Substitutions in a minibinder against a Bacteroides DUF3168 protein

The target was a DUF3168 domain-containing protein from Bacteroides, possibly a single domain of it.

Target sequence: MKYSDYAIMNDMRATLLADGRIKDLIGEKISPIIIPGETEGDAVYYGSYGLKSEHTKHGIYSYSMHVAYSVVSDDCDRMNEIAWLIVEALSGEFETPHIRVSVEDKDEMSQDGKFIKSIDFLVTW

Starting binder sequence: SPYIQFHFSSLSIYKFFLQYYVAGRVATDEEVERFARTLSDEERANFLEIVREVRRLAAERAQ

All structures and binding outcomes described here were computed by a predictive model, not measured.

Round 1 changed binder Ser10 to Met, Lys15 to Pro and Arg61 to Ala, and predicted affinity was much lower than for the starting design, which remained the baseline. The variant could not be placed reliably on the target. Originally, Ser10 had grazed target Tyr49, Lys15 had formed a salt bridge with target Asp107, and Arg61 had lain against target Ile35 while hydrogen bonding to the Pro36 backbone. Proline, which lacks a backbone NH, may have disrupted the first helix, although it was not tested alone.

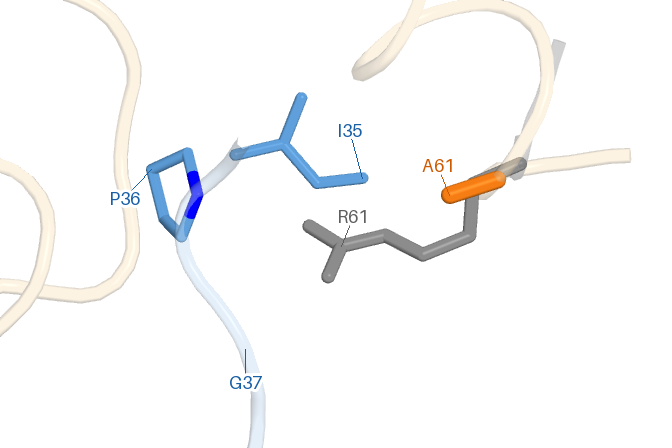
Arg61 to Ala near target Ile35 and Pro36, with the variant overlaid on the earlier pose (old side chain gray, new orange, target residues blue). Here and below, any dashes link polar atoms that lie close in one sampled model; the text goes by what most predictions agree on, which may be fewer bonds.

In round 2, binder Tyr3 to Glu, Leu11 to Lys and Tyr20 to Met were together predicted to strengthen binding. Lys11, in the first helix, kept leucine's contact with target Tyr49 and added salt bridges to Asp105 and Asp107, as suits a long side chain with a positive tip. Glu3 gave up tyrosine's contact with target Arg13, which binder Pro2 now met, along with target Pro32. Position 20 stayed peripheral. No substitution could be credited individually, and all three entered the baseline.

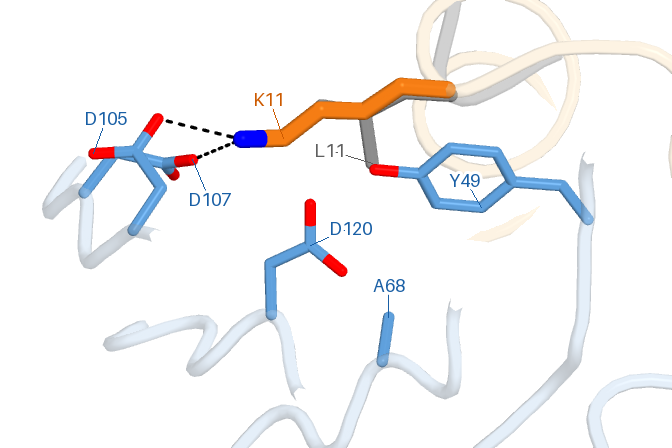
Leu11 to Lys beside target Tyr49, Asp105 and Asp107.

Round 3 combined binder His7 to Tyr, Val22 to Ser and Arg61 to Val, and was predicted to destabilize the complex greatly. Tyr7, in the N-terminal loop, lost histidine's hydrogen bond to target Ser48 and bonded to the Gly50 backbone instead. The small, polar Ser22 kept contact with target Ile116 but not Gln111, and Val61 lost the hydrogen bond to target Pro36. Any of these changes could have contributed.

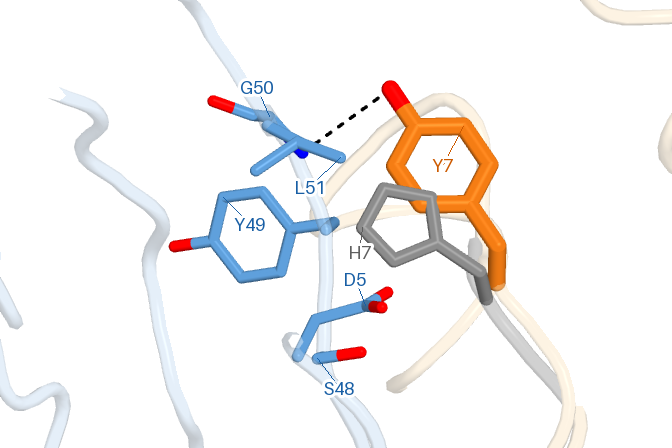
His7 to Tyr near target Ser48, Tyr49, Gly50 and Leu51.

Binder Tyr14 to Leu, in round 4, was predicted to diminish binding. From the first helix, the tyrosine had covered target Ile33, Tyr46, Gly47 and Ala68 and hydrogen bonded to Ser70. Leucine lost the Tyr46 contact and the hydrogen bond, suggesting that this patch of strand, left open by small residues, suited a flat ring bearing a hydroxyl.

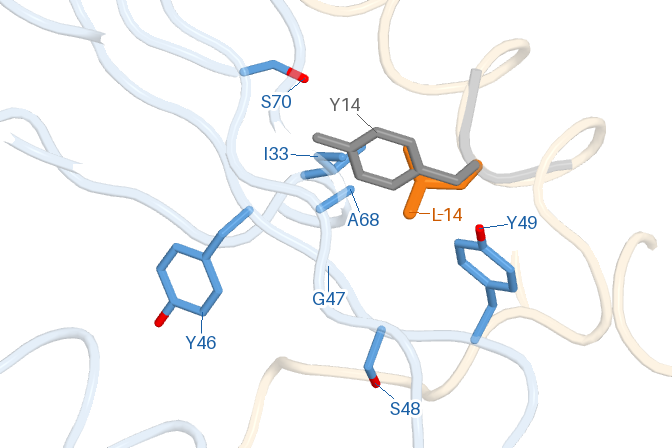
Tyr14 to Leu among target Ile33, Tyr46, Gly47, Ala68 and Ser70.

Round 5 changed binder Pro2 to Leu, and predicted affinity was lower. Proline had rested against target Arg13 and Pro32, whereas leucine made no lasting contact. The rigid ring may have helped hold the N-terminus in place.

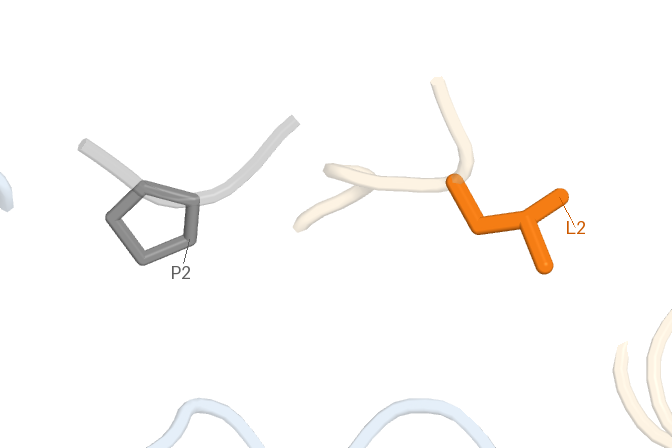
Pro2 to Leu, with the old binder overlaid on the new pose and no target residue near enough to draw.

In round 6, binder Phe6 to Tyr, Leu18 to Phe and Val26 to Ile were predicted to weaken binding sharply. Loop positions 6 and 26 kept their contacts with target Ile34 and Pro36, respectively. In the first helix, Phe18 exchanged target Tyr45 and Met109 for Ile116, and the nearby salt bridge from binder Lys15 disappeared. The larger ring may have crowded the helix, but its effect was not isolated.

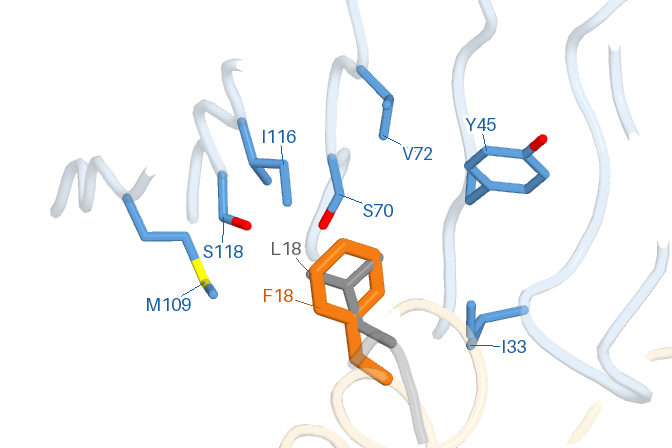
Leu18 to Phe among target Ile33, Tyr45, Ser70, Met109 and Ile116.

Round 7 tested binder Arg61 to Ala alone. Predicted affinity was about the same, and the baseline was retained. Alanine, in the third helix, hardly reached target Ile35 and lost the hydrogen bond to Pro36. Those contacts thus seemed dispensable, pointing to the other substitutions as likelier causes of the round 1 result.

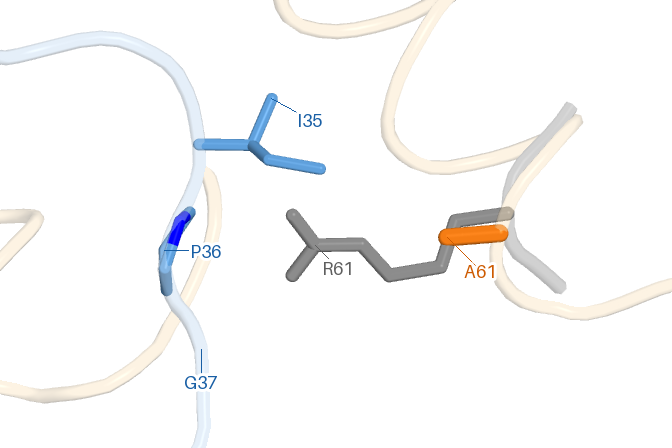
Arg61 to Ala beside target Ile35, Pro36 and Gly37.

With binder Tyr14 changed to Met in round 8, predicted affinity was far lower. Methionine kept target Ile33, Gly47 and Ala68 and reached Tyr49 but, like leucine, lost Tyr46 and the Ser70 hydrogen bond. Hydrophobicity alone appeared insufficient here.

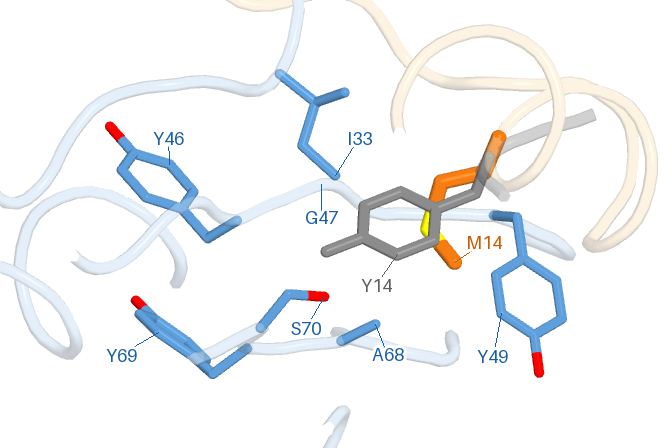
Tyr14 to Met near target Ile33, Tyr46, Tyr49 and Ser70.

Round 9 changed binder Tyr21 to Gln, which was predicted to boost binding and was carried into the baseline. The tyrosine, late in the first helix, had contacted target Ile33, Ile35, Pro36 and Tyr45 and hydrogen bonded to the Ile35 backbone. Glutamine kept only Tyr45, and binder Val26 left target Pro36. The contacts did not explain the gain.

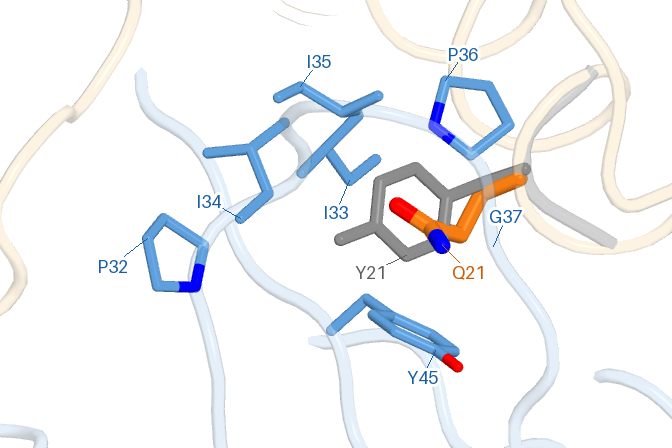
Tyr21 to Gln beside target Ile33, Ile35, Pro36 and Tyr45.

Binder Lys15 to Arg, in round 10, left predicted affinity essentially unchanged and was not adopted. Both positive side chains formed the salt bridge with target Asp107, so the charge may have mattered more than the group carrying it.

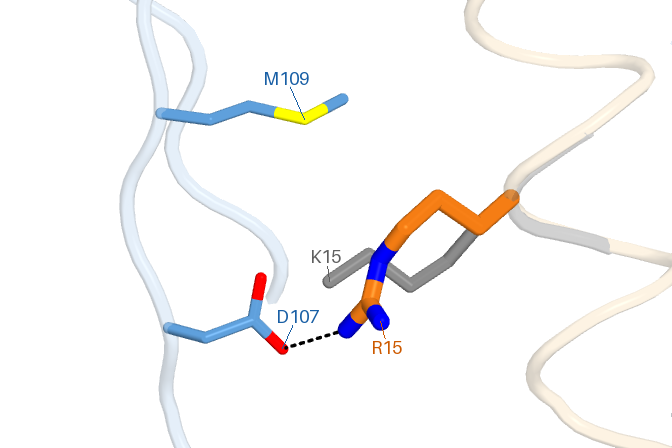
Lys15 to Arg near target Asp107 and Met109.

In round 11, binder Val22 to Trp was predicted to destabilize the complex. Valine had fitted against target Val72, Gln111 and Ile116, whereas tryptophan touched Met109 and Ile116. Binder Leu18 also lost target Tyr45, and binder Gln19 lost its backbone hydrogen bond to target Gln111, suggesting that the bulky indole displaced this end of the helix.

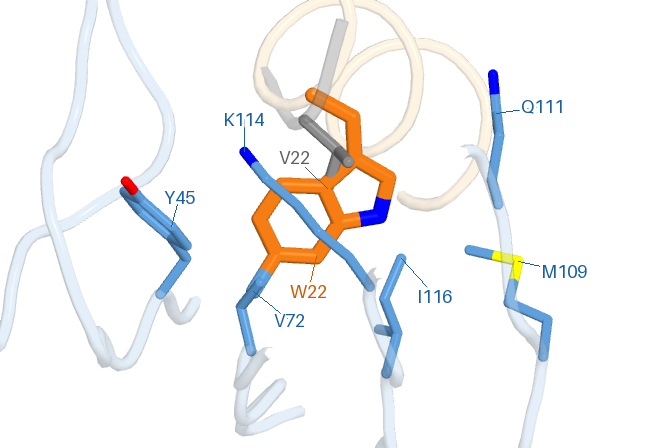
Val22 to Trp among target Val72, Met109, Gln111 and Ile116.

Round 12 changed binder His7 to Asn, with little effect on predicted binding, and the baseline stood. Asparagine dropped the contacts with target Asp5 and Tyr6 but preserved the hydrogen bond to Ser48, perhaps the more useful interaction.

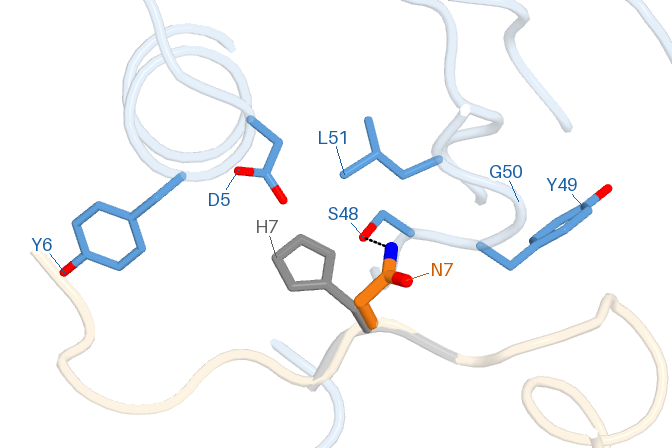
His7 to Asn near target Asp5, Tyr6 and Ser48.

Binder Ile4 to Val, Gln19 to Arg and Arg61 to Ala, combined in round 13, gave similar predicted affinity and were not kept. Val4 still lay against target Ile34, while Ala61 made no stable contact. Position 19 hydrogen bonded to target Gln111 through its own backbone, an interaction that survived the change of side chain.

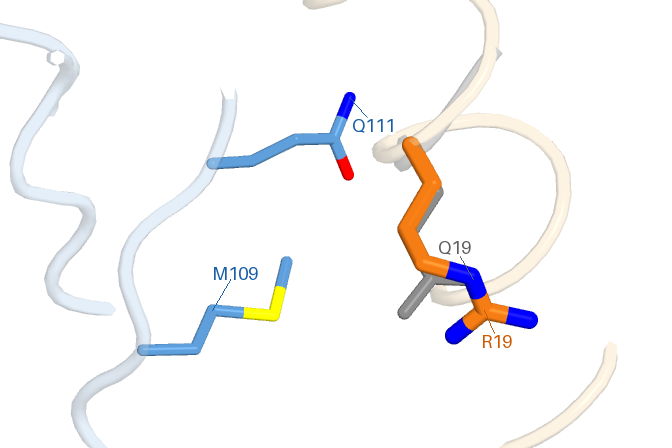
Gln19 to Arg beside target Met109 and Gln111.

Round 14 introduced binder Val22 to Ile, Arg25 to Lys and Arg61 to Tyr. Predicted binding hardly moved, so the baseline stayed. Isoleucine, branched like valine and only slightly larger, preserved the contacts with target Val72, Gln111 and Ile116. Loop position 25 lost a marginal contact, and Tyr61 rested on target Pro36 without arginine's hydrogen bond.

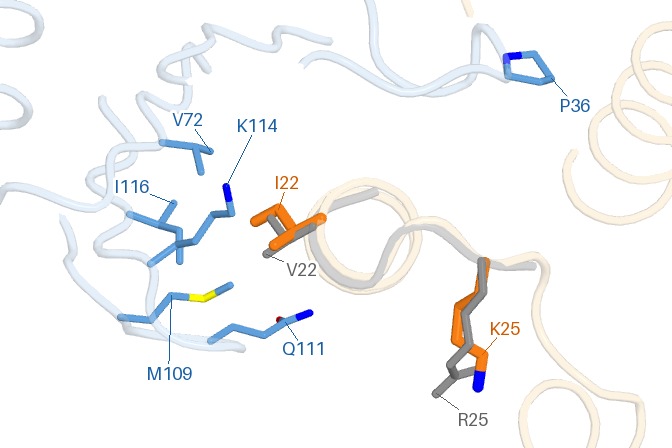
Val22 to Ile and Arg25 to Lys near target Pro36, Val72, Gln111 and Ile116.

In round 15, binder Leu57 to Tyr was predicted to leave the complex about as stable, and it was set aside. Either residue reached target Ile35 from the third helix, while binder Arg61 lost that contact in the variant. The larger ring offered no apparent advantage.

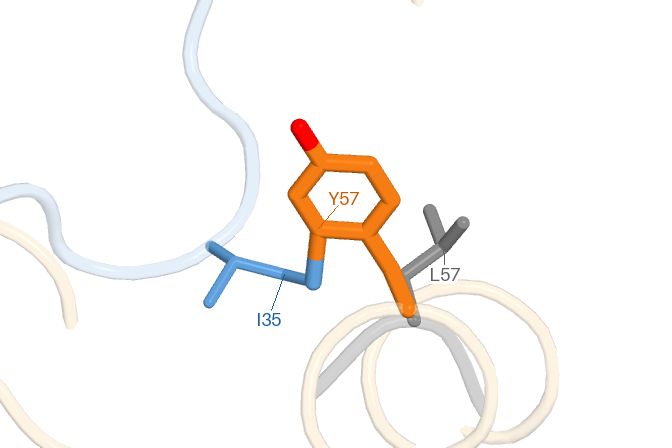
Leu57 to Tyr against target Ile35.

Round 16 changed binder Phe8 to Asn, Tyr14 to His and Gln21 to Asn, and predicted affinity was much lower. Asn8 lost phenylalanine's contact with target Ile33 and the backbone-to-backbone hydrogen bond with Ser48. His14 lost target Tyr46, Gly47 and the Ser70 hydrogen bond, while Asn21 gained hydrogen bonds to the target backbone at Ile33 and Gly37. The result agreed with the earlier losses at position 14, but could not be assigned to it alone.

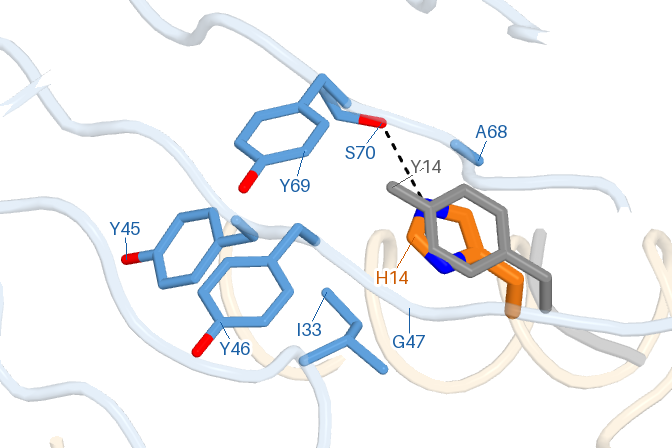
Tyr14 to His among target Ile33, Tyr46, Gly47, Ala68 and Ser70.

Binder Lys11 to Ile, in round 17, made no clear difference to predicted affinity, and lysine was retained. Isoleucine kept the contact with target Tyr49 but could not form salt bridges with Asp105 and Asp107. Those bridges therefore seemed unnecessary, casting doubt on them as the source of the round 2 gain.

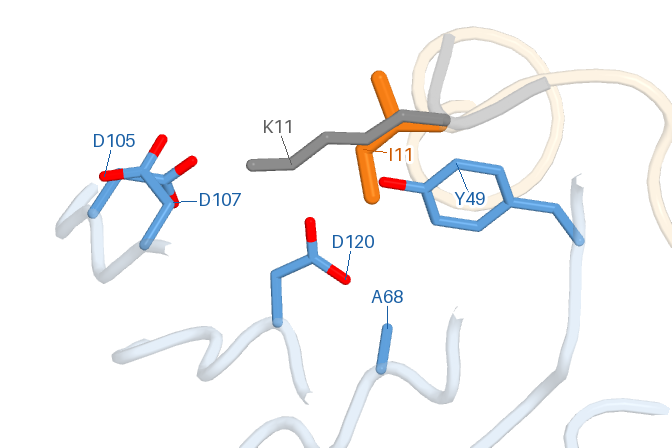
Lys11 to Ile beside target Tyr49, Asp105 and Asp107.

In round 18, binder Phe8 to His, Leu18 to Ile and Gln21 to Arg were predicted to weaken binding. His8 kept the backbone hydrogen bond with target Ser48 but left Ile33, and Ile18 lost target Tyr45. Arg21 added hydrogen bonds to the target backbone at Ile33 and Ile35. Lost hydrophobic packing may have outweighed these, although the effects were not separated.

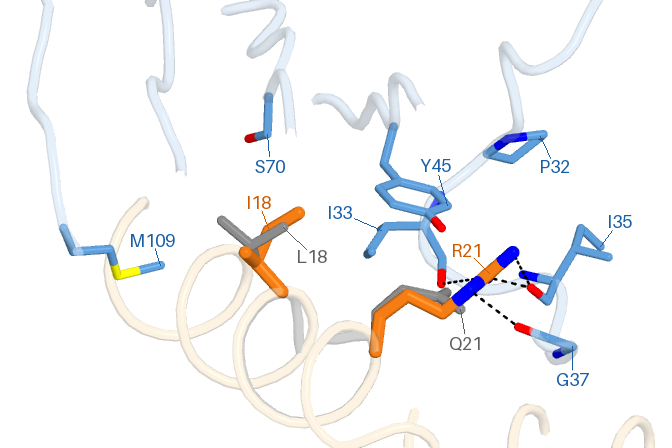
Gln21 to Arg and Leu18 to Ile near target Ile33, Ile35, Tyr45 and Ser70.

The best design was the round 9 baseline, carrying Tyr3 to Glu, Leu11 to Lys, Tyr20 to Met and Tyr21 to Gln. Its interface was modelled with confidence, and its predicted affinity was far higher than that of the starting design.

Final binder sequence: SPEIQFHFSSKSIYKFFLQMQVAGRVATDEEVERFARTLSDEERANFLEIVREVRRLAAERAQ

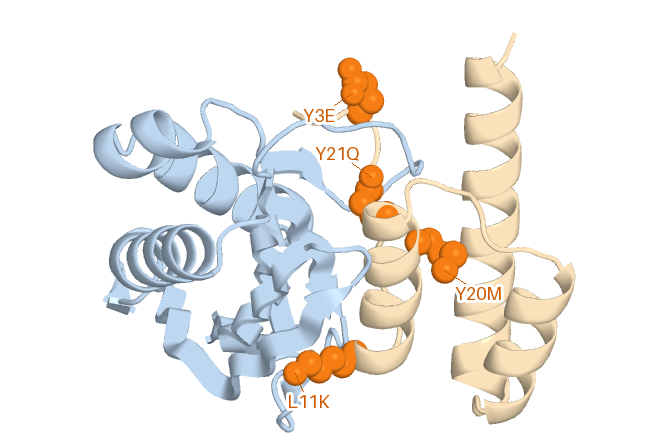
The final complex, with the target pale blue, the binder pale orange and side chains differing from the start as orange spheres.

Overall, the predictions favored a binder whose first helix and N-terminal loop covered the target's strands and Ile33. The clearest preference was for tyrosine at binder position 14, with its ring over target Gly47 and a hydrogen bond to Ser70. Proline was favored over leucine at position 2, glutamine over tyrosine at 21, and a compact branched side chain at 22, facing target Val72 and Ile116. Binder Phe8 and Leu18 appeared worth keeping, although both were changed only in combinations. Position 7 accepted histidine or asparagine bonded to target Ser48, and position 15 accepted lysine or arginine opposite target Asp107, while positions 11, 57 and 61 were tolerant. The predictions argued against leucine or methionine at 14, tryptophan at 22 and, less certainly, proline within the first helix.